Engineer: The target is a putative acetyltransferase from Actinomycetes, possibly just one domain. Its site combines a strand near the N-terminus with a neighbouring helical surface.

Target sequence: MLGRLAIRHRLTPALEKAGGHIGYDVRPSARRQRHATAMLAAALPLACSLGITHALLTCDETNTASQRVIEANGGRSIDMAGHKRRYQVPTS

Starting minibinder, 68 residues: NDPSEEGIIYLFLFVKDGKYRIYVKVAYYSGRALYYVLDLDKDLRVVGARRIRESEIPREDLGAVLNA

Predicted starting complex, target first:
């Protein structure tokens, strides 16, 4: 298994801060960044089918590979929650 | 086919024979689960989803899917 991703329709207070609508694990490498980019791209239409028009994602501010994956899928940084950077990604 | 039913959707990424294979587990809060495999095109866009039984997931992949 190269990667795992979870889509959560409802945001609890904890998910607002640290998990978001979509969570996934990515390792720093060019090959794994491409795999994670594809996995997130595949998740966006599924999130859209749940009525999520802009998915909330978070990642550690030091996790440059995850930030690039989110940005490659059209994600935009909105703020910080602790040491996590929060992003919105359009699902369509 | 009831979009109001709540749960968590898990995606599991594998590479099989140089191509992406994505299994989807829809885990409802009731304890019910549905499984799908996603078809991807050359641009890595989802072009289809096919419902599968848990037994159709290869044994070498199944441990990761069930531990979600």
């Amino acid at each position: 298994m190269l990667g795992r991703l979870a889509i959560r329709h409802r945001l609890t207070p904890a998910l607002e801060k640290a998990g978001g609508h979509i969570g996934y694990d990515v390792r720093p490498s060019a090959r794994r960044q491409r795999h994670a980019t594809a996995m997130l791209a595949a998740a966006l239409p599924l999130a859209c089918s749940l009525g999520i028009t802009h998915a909330l994602l978070t990642c550690d501010e030091t996790n440059t590979a995850s930030q690039r994956v989110i940005e490659a899928n059209g994600g935009r940084s909105i703020d910080m929650a602790g040491h996590k950077r929060r992003y919105q990604v359009p699902t369509s | 086919n009831d979009p109001s039913e709540e749960g968590i959707i898990y995606l599991f990424l594998f590479v099989k024979d140089g191509k992406y294979r994505i299994y989807v587990k829809v885990a409802y809060y009731s304890g019910r689960a549905l499984y799908y495999v996603l078809d991807l095109d050359k641009d890595l866009r989802v072009v289809g989803a096919r419902r599968i039984r848990e037994s159709e997931i290869p044994r070498e992949d199944l441990g990761a899917v069930l531990n979600a």

Analyst: All structures and changes in binding here are predictions, not measurements. The binder's first strand pairs with the target strand and rests hydrophobic side chains on the helical surface. Each round is compared with the baseline, the best design so far.

Engineer: Y10N replaces binder Tyr10, which rests on target Ala6. Will the target be bound less tightly?

Analyst: No, about equally tightly by prediction, so Tyr10 stays. The asparagine hydrogen-bonds to target Arg4, perhaps offsetting the lost packing.

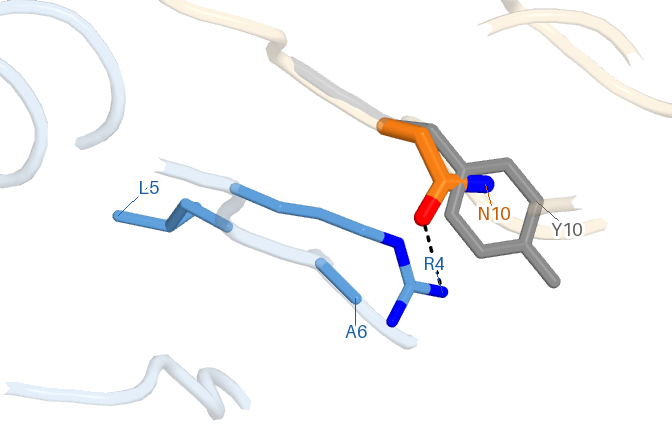
Y10N beside target Arg4 and Ala6, with the old side chain gray, the new one orange and target residues blue. Only one of the repeated predictions is pictured each time, with dashes for its possible hydrogen bonds; only those that persist from model to model count as bonds in the text.

Engineer: Binder Val15 touches target Leu2. Any binding penalty from V15R?

Analyst: None; it's a large predicted bonus, and Arg15 joins the baseline. It sits near target Arg31, a like charge, which doesn't explain the gain. A new backbone hydrogen bond between binder Gly7 and target His9 may contribute.

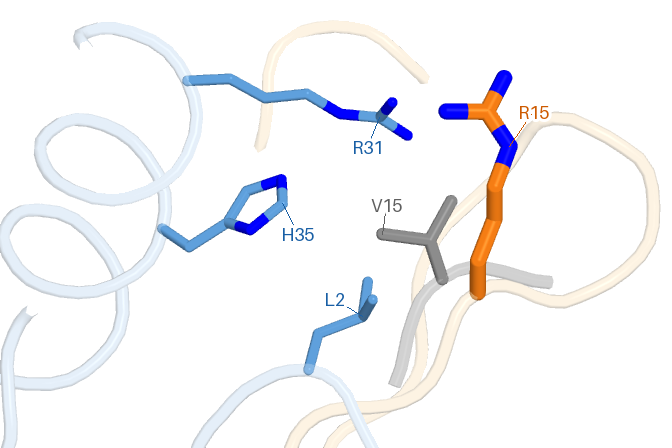
V15R with target Leu2, Arg31 and His35.

Engineer: Binder Leu11 pairs with target Leu5 and nestles against Ala42, Ala43 and Leu46 there. Does L11I enhance affinity?

Analyst: No, predicted affinity is diminished, so Leu11 stays. Isoleucine keeps the backbone bond but trades target Ala42 for Met39. Branching near the backbone may fit less well.

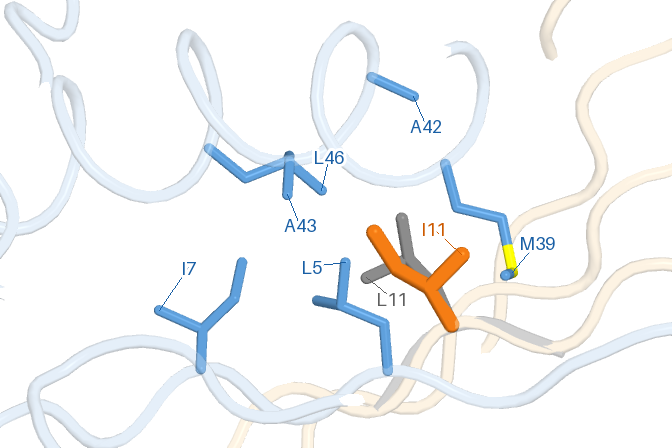
L11I among target Leu5, Met39, Ala42 and Leu46.

Engineer: Binder Ile8 only grazes target Ala6, Ile7 and Arg8. Does I8M impair binding?

Analyst: No, modelled binding is left intact. Methionine lies against target Arg8 without evident benefit, and the baseline stands.

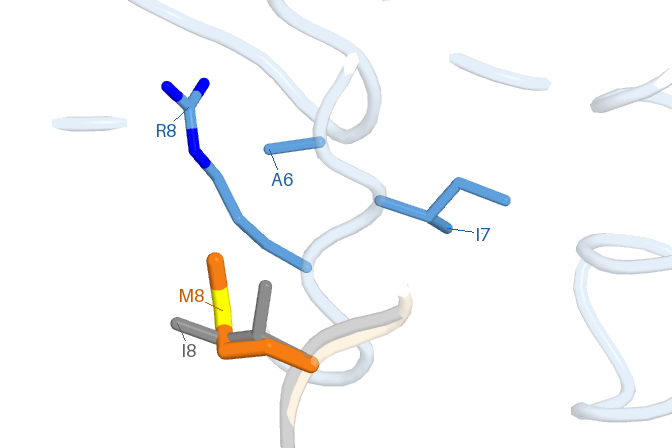
I8M beside target Ala6, Ile7 and Arg8.

Engineer: Binder Asp61, in a loop, has no lasting target contact. After D61I, does the binder attach better?

Analyst: Yes, it is predicted to attach better, and Ile61 is carried forward. It meets target Met1, whose greasy side chain probably prefers a hydrocarbon neighbour to a charge.

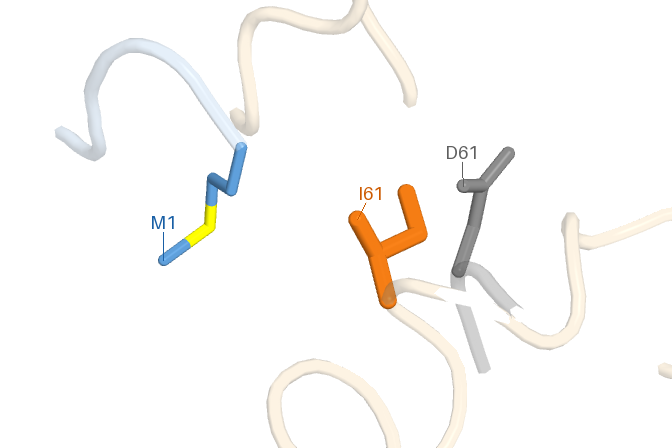
D61I beside target Met1.

Engineer: Next come I8Y, R15M and K42I together. Binder Ile8 skims the target strand, Arg15 lies near target Arg31, and Lys42 brushes target Arg34. Will the target be bound less tightly?

Analyst: Yes, far less tightly in the model, so none is kept. Tyrosine touches target Arg8, methionine touches target Leu2, and isoleucine finds no steady partner. Losing Arg15 is a plausible cause given its earlier benefit, but this round doesn't isolate it.

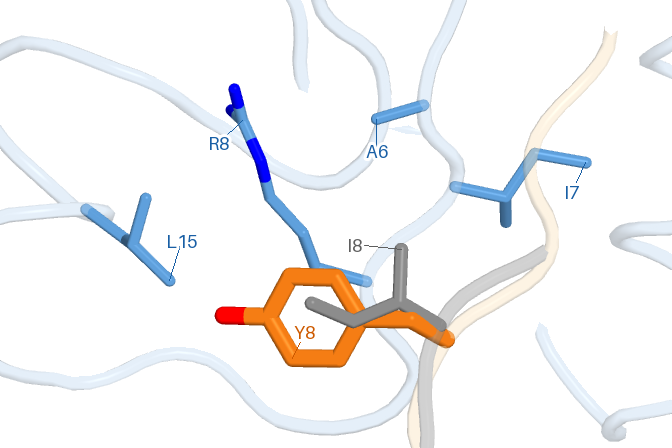
I8Y with target Ala6, Ile7 and Arg8.

Engineer: Binder Leu44 leans from a loop onto target Arg34, His35 and Ala38. Any penalty from L44S?

Analyst: Yes, a predicted penalty, so Leu44 remains. Serine hardly reaches target Ala38 and is probably too small and polar to cover this patch.

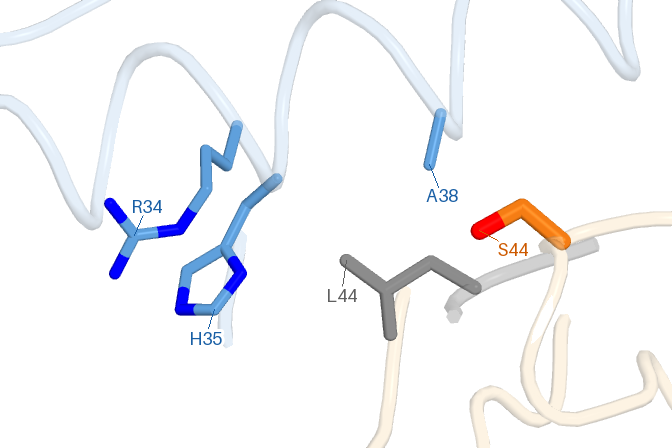
L44S facing target Arg34, His35 and Ala38.

Engineer: K42Q replaces the binder lysine that brushes target Arg34. Is affinity enhanced over the baseline?

Analyst: No, computed affinity is comparable, and Lys42 stays. Glutamine makes no stable contact, suggesting a peripheral position.

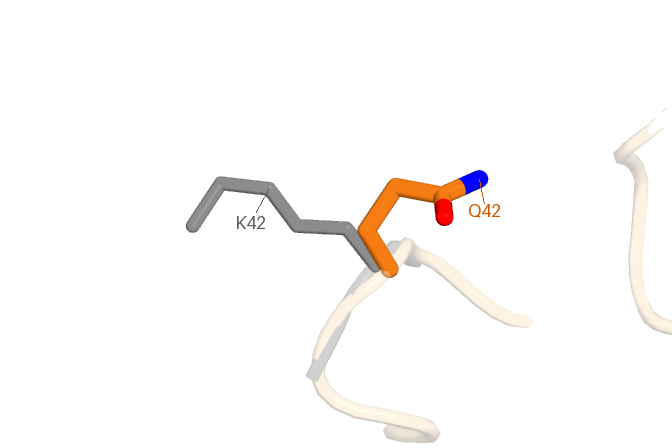
K42Q, with no target residue close enough to draw.

Engineer: Binder Ala68 is in faint contact with target Arg4. Does A68Q impair binding?

Analyst: No, binding is expected to be much the same, and the baseline holds. Glutamine's contact is just as faint, so this chain end probably contributes little.

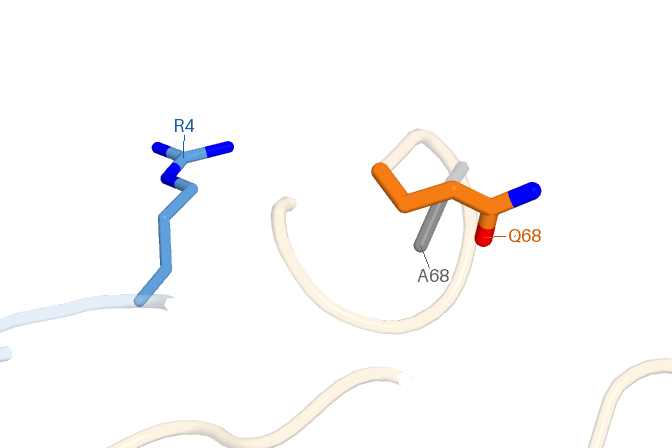
A68Q near target Arg4.

Engineer: Binder Leu13 makes backbone hydrogen bonds with target Leu2 and Gly3, and sits against target Leu2, His35 and Met39. Does the binder attach better after L13E?

Analyst: No, far less well by prediction, so Leu13 stays. Glutamate retains those contacts, but burying a charge in largely hydrophobic surroundings is likely costly.

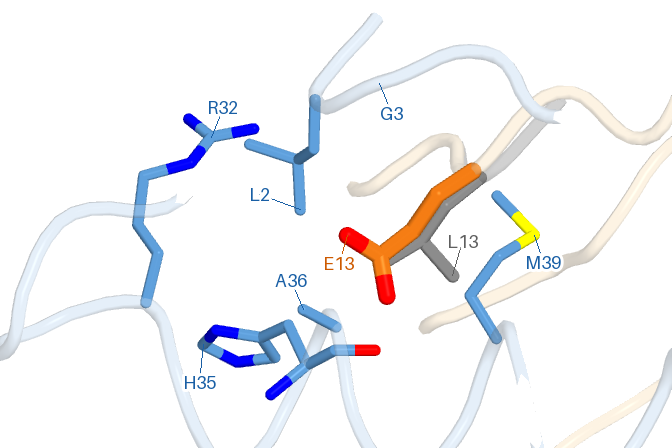
L13E among target Leu2, Gly3, His35 and Met39.

Engineer: Binder Phe12 lies against target Met1 and Arg4. Will the target be bound less tightly after F12M?

Analyst: Yes, far less tightly in the prediction, and Phe12 remains. Methionine touches the same residues, though binder Ile61 loses target Met1. The flat, rigid ring may supply a surface that a flexible chain cannot.

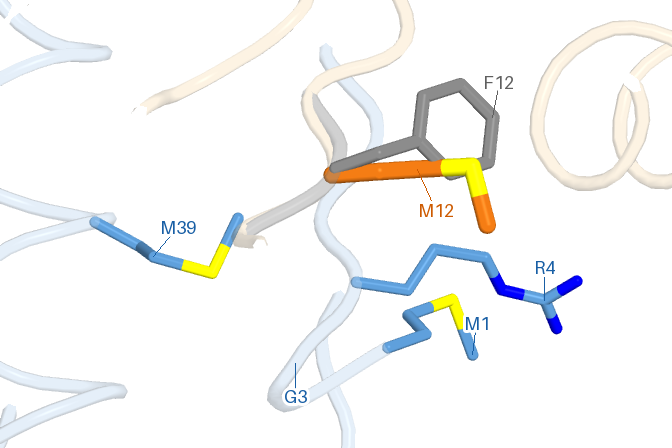
F12M with target Met1 and Arg4.

Engineer: Binder Ile9 pairs with target Ile7 and contacts target Leu46 and Leu50. Any penalty from I9W?

Analyst: Yes, a computed penalty, so Ile9 stays. Tryptophan keeps those partners, but binder Leu11 loses target Ala42. The bulky ring may disturb neighbouring packing.

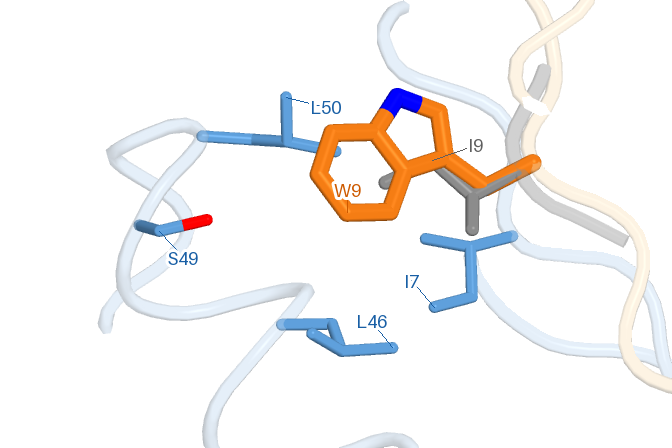
I9W among target Ile7, Leu46 and Leu50.

Engineer: Binder Gly7 shares a backbone hydrogen bond with target His9. Does the G7F variant show enhanced affinity?

Analyst: No, modelled affinity is diminished, and the replacement is dropped. The ring reaches target His9 and Leu50, but the backbone bond disappears and binder Ile9 loses target Leu46. Those losses seem to outweigh the added packing.

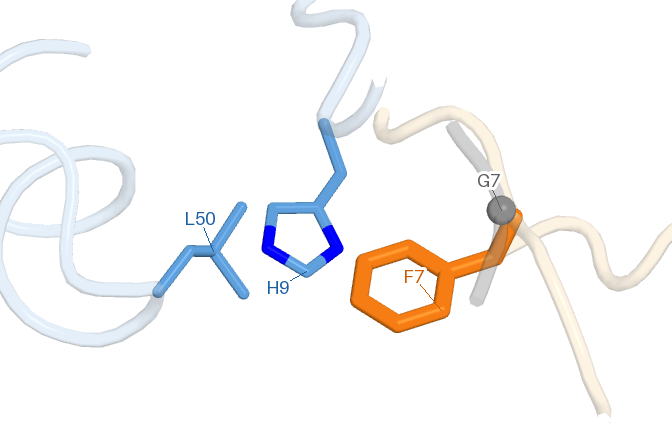
G7F beside target His9 and Leu50.

Engineer: Binder Tyr20, on the second strand, touches target Leu2 and His35. Does Y20K impair binding?

Analyst: No, predicted binding is about level, so the baseline is unchanged. Lysine still touches target Leu2 and hydrogen-bonds to target His35, suggesting the ring is dispensable.

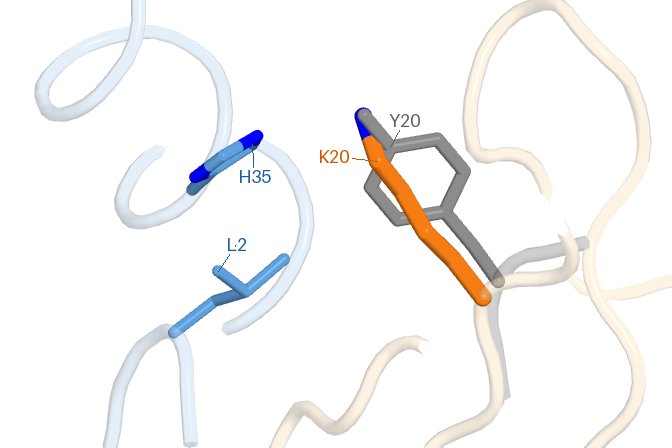
Y20K with target Leu2 and His35.

Engineer: Now E6V, G7E and Y20L. Binder Glu6 touches target His9 and forms a salt bridge with target Arg10, while Gly7 and Tyr20 sit as before. Does the binder attach better?

Analyst: Yes, it attaches better in the model, and all three enter the baseline. Valine gives up the salt bridge but gains target Leu50 and a backbone hydrogen bond to target His9. Glutamate preserves the strand pairing, leucine only skims the target, and binder Ser4 gains a hydrogen bond to target Arg10. The extra bonding may help, though no single replacement can be credited.

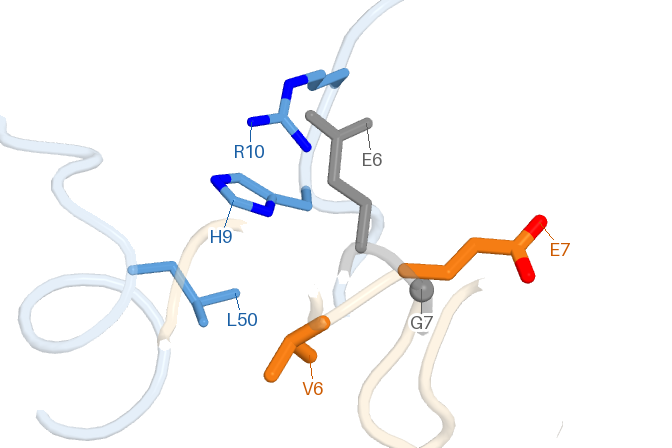
E6V and G7E with target His9, Arg10 and Leu50.

Engineer: Binder Glu7 pairs with target His9, Ile9 meets target Ile7, Leu46 and Leu50, and Phe12 covers target Met1 and Arg4. Will the target be bound less tightly after E7L, I9W and F12E?

Analyst: Yes, predicted binding is far weaker, and none is kept. The backbone bonds survive and the new glutamate keeps the ring's partners, but tryptophan misses target Leu50. The earlier single replacements make binder positions 9 and 12 the likely sources.

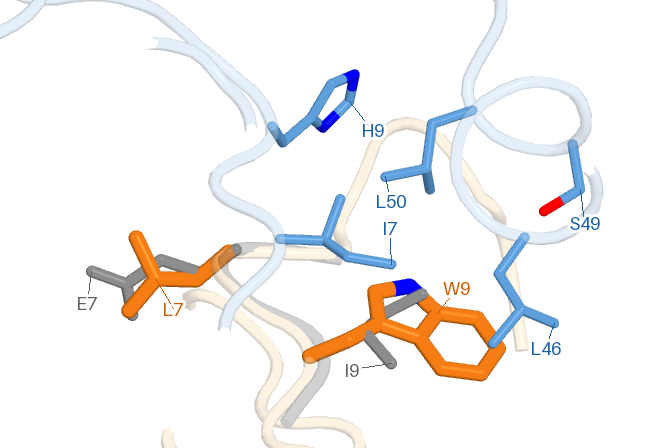
I9W and E7L with target Ile7, His9, Leu46 and Leu50.

Engineer: Binder Leu11 still bonds to target Leu5 and rests on the target helix. Any penalty from L11P?

Analyst: Yes, a large predicted penalty, so Leu11 stays. No reliable bound arrangement emerges, leaving the contacts unknown. Proline lacks a backbone NH and probably disrupts the strand pairing.

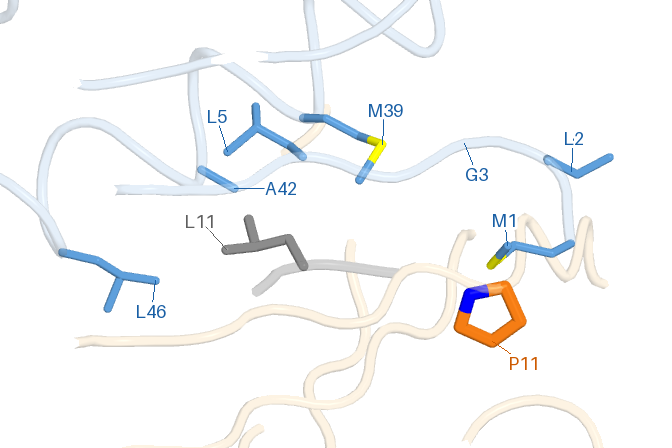
L11P laid onto the baseline's pose, near target Leu5, Ala42 and Leu46.

Engineer: Binder Ser4 bonds to target Arg10, Ile9 spans target Ile7, Leu46 and Leu50, and Arg15 touches target Leu2 near target Arg31. Do S4T, I9A and R15D together enhance affinity?

Analyst: No, expected affinity is diminished, and the baseline stands. Threonine keeps the bond and aspartate keeps target Leu2, but alanine loses both helix leucines. That lost packing, the missing arginine, or both may be responsible.

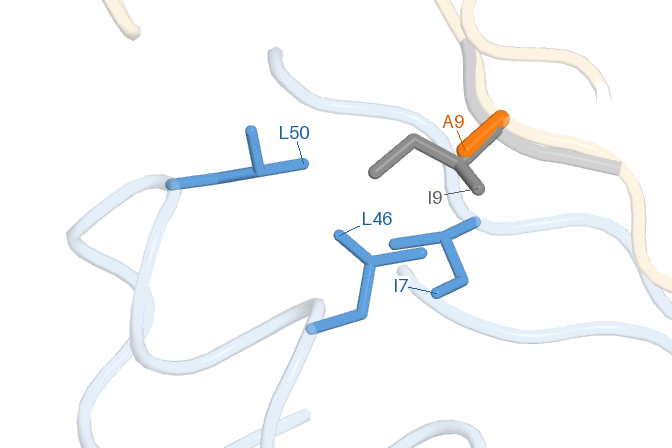
I9A with target Ile7, Leu46 and Leu50.

Engineer: L11M replaces the binder leucine seated on target Leu5, Ala42, Ala43 and Leu46. Does it impair binding?

Analyst: No, computed binding is left intact, without a gain, so Leu11 remains. Methionine keeps the backbone bond and all those partners, perhaps because, like leucine, it is unbranched next to the backbone.

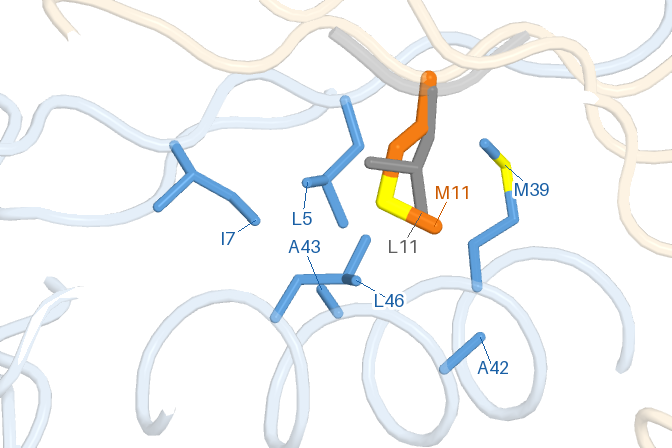
L11M among target Leu5, Ala42, Ala43 and Leu46.

Engineer: Which design is best overall?

Analyst: The one carrying E6V, G7E, V15R, Y20L and D61I. It is predicted to bind far better than the start, with a confidently modelled interface.

Final sequence: NDPSEVEIIYLFLFRKDGKLRIYVKVAYYSGRALYYVLDLDKDLRVVGARRIRESEIPREILGAVLNA

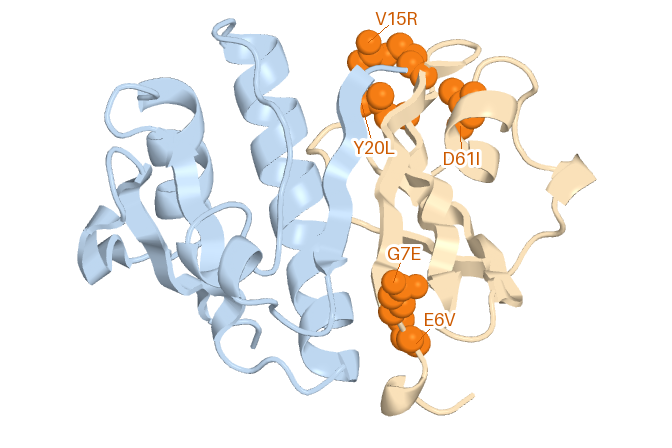
The final complex, with the target pale blue, the binder pale orange and side chains that differ from the start as orange spheres.

Engineer: What does this target want from a binder?

Analyst: The predictions favor an unbroken strand, with binder positions 7, 9, 11 and 13 pairing along the target backbone from His9 to Leu2. On the binder, they favor a medium hydrophobic side chain such as isoleucine at 9, leucine or methionine at 11, phenylalanine at 12 and leucine at 13. Arginine at 15 is strongly favored over valine, for unclear reasons.

Around that core, they favor hydrophobic loop residues, with binder Leu44 on the target helix and Ile61 on target Met1. Binder Val6, Glu7 and Leu20 are favored as a set, while positions 8, 10, 20, 42 and 68 tolerate the single replacements tried.

They disfavor proline or isoleucine at 11, glutamate at 13, losing the ring at 12, tryptophan at 9, phenylalanine at 7 and serine at 44, even where the replacement touches the same target residues.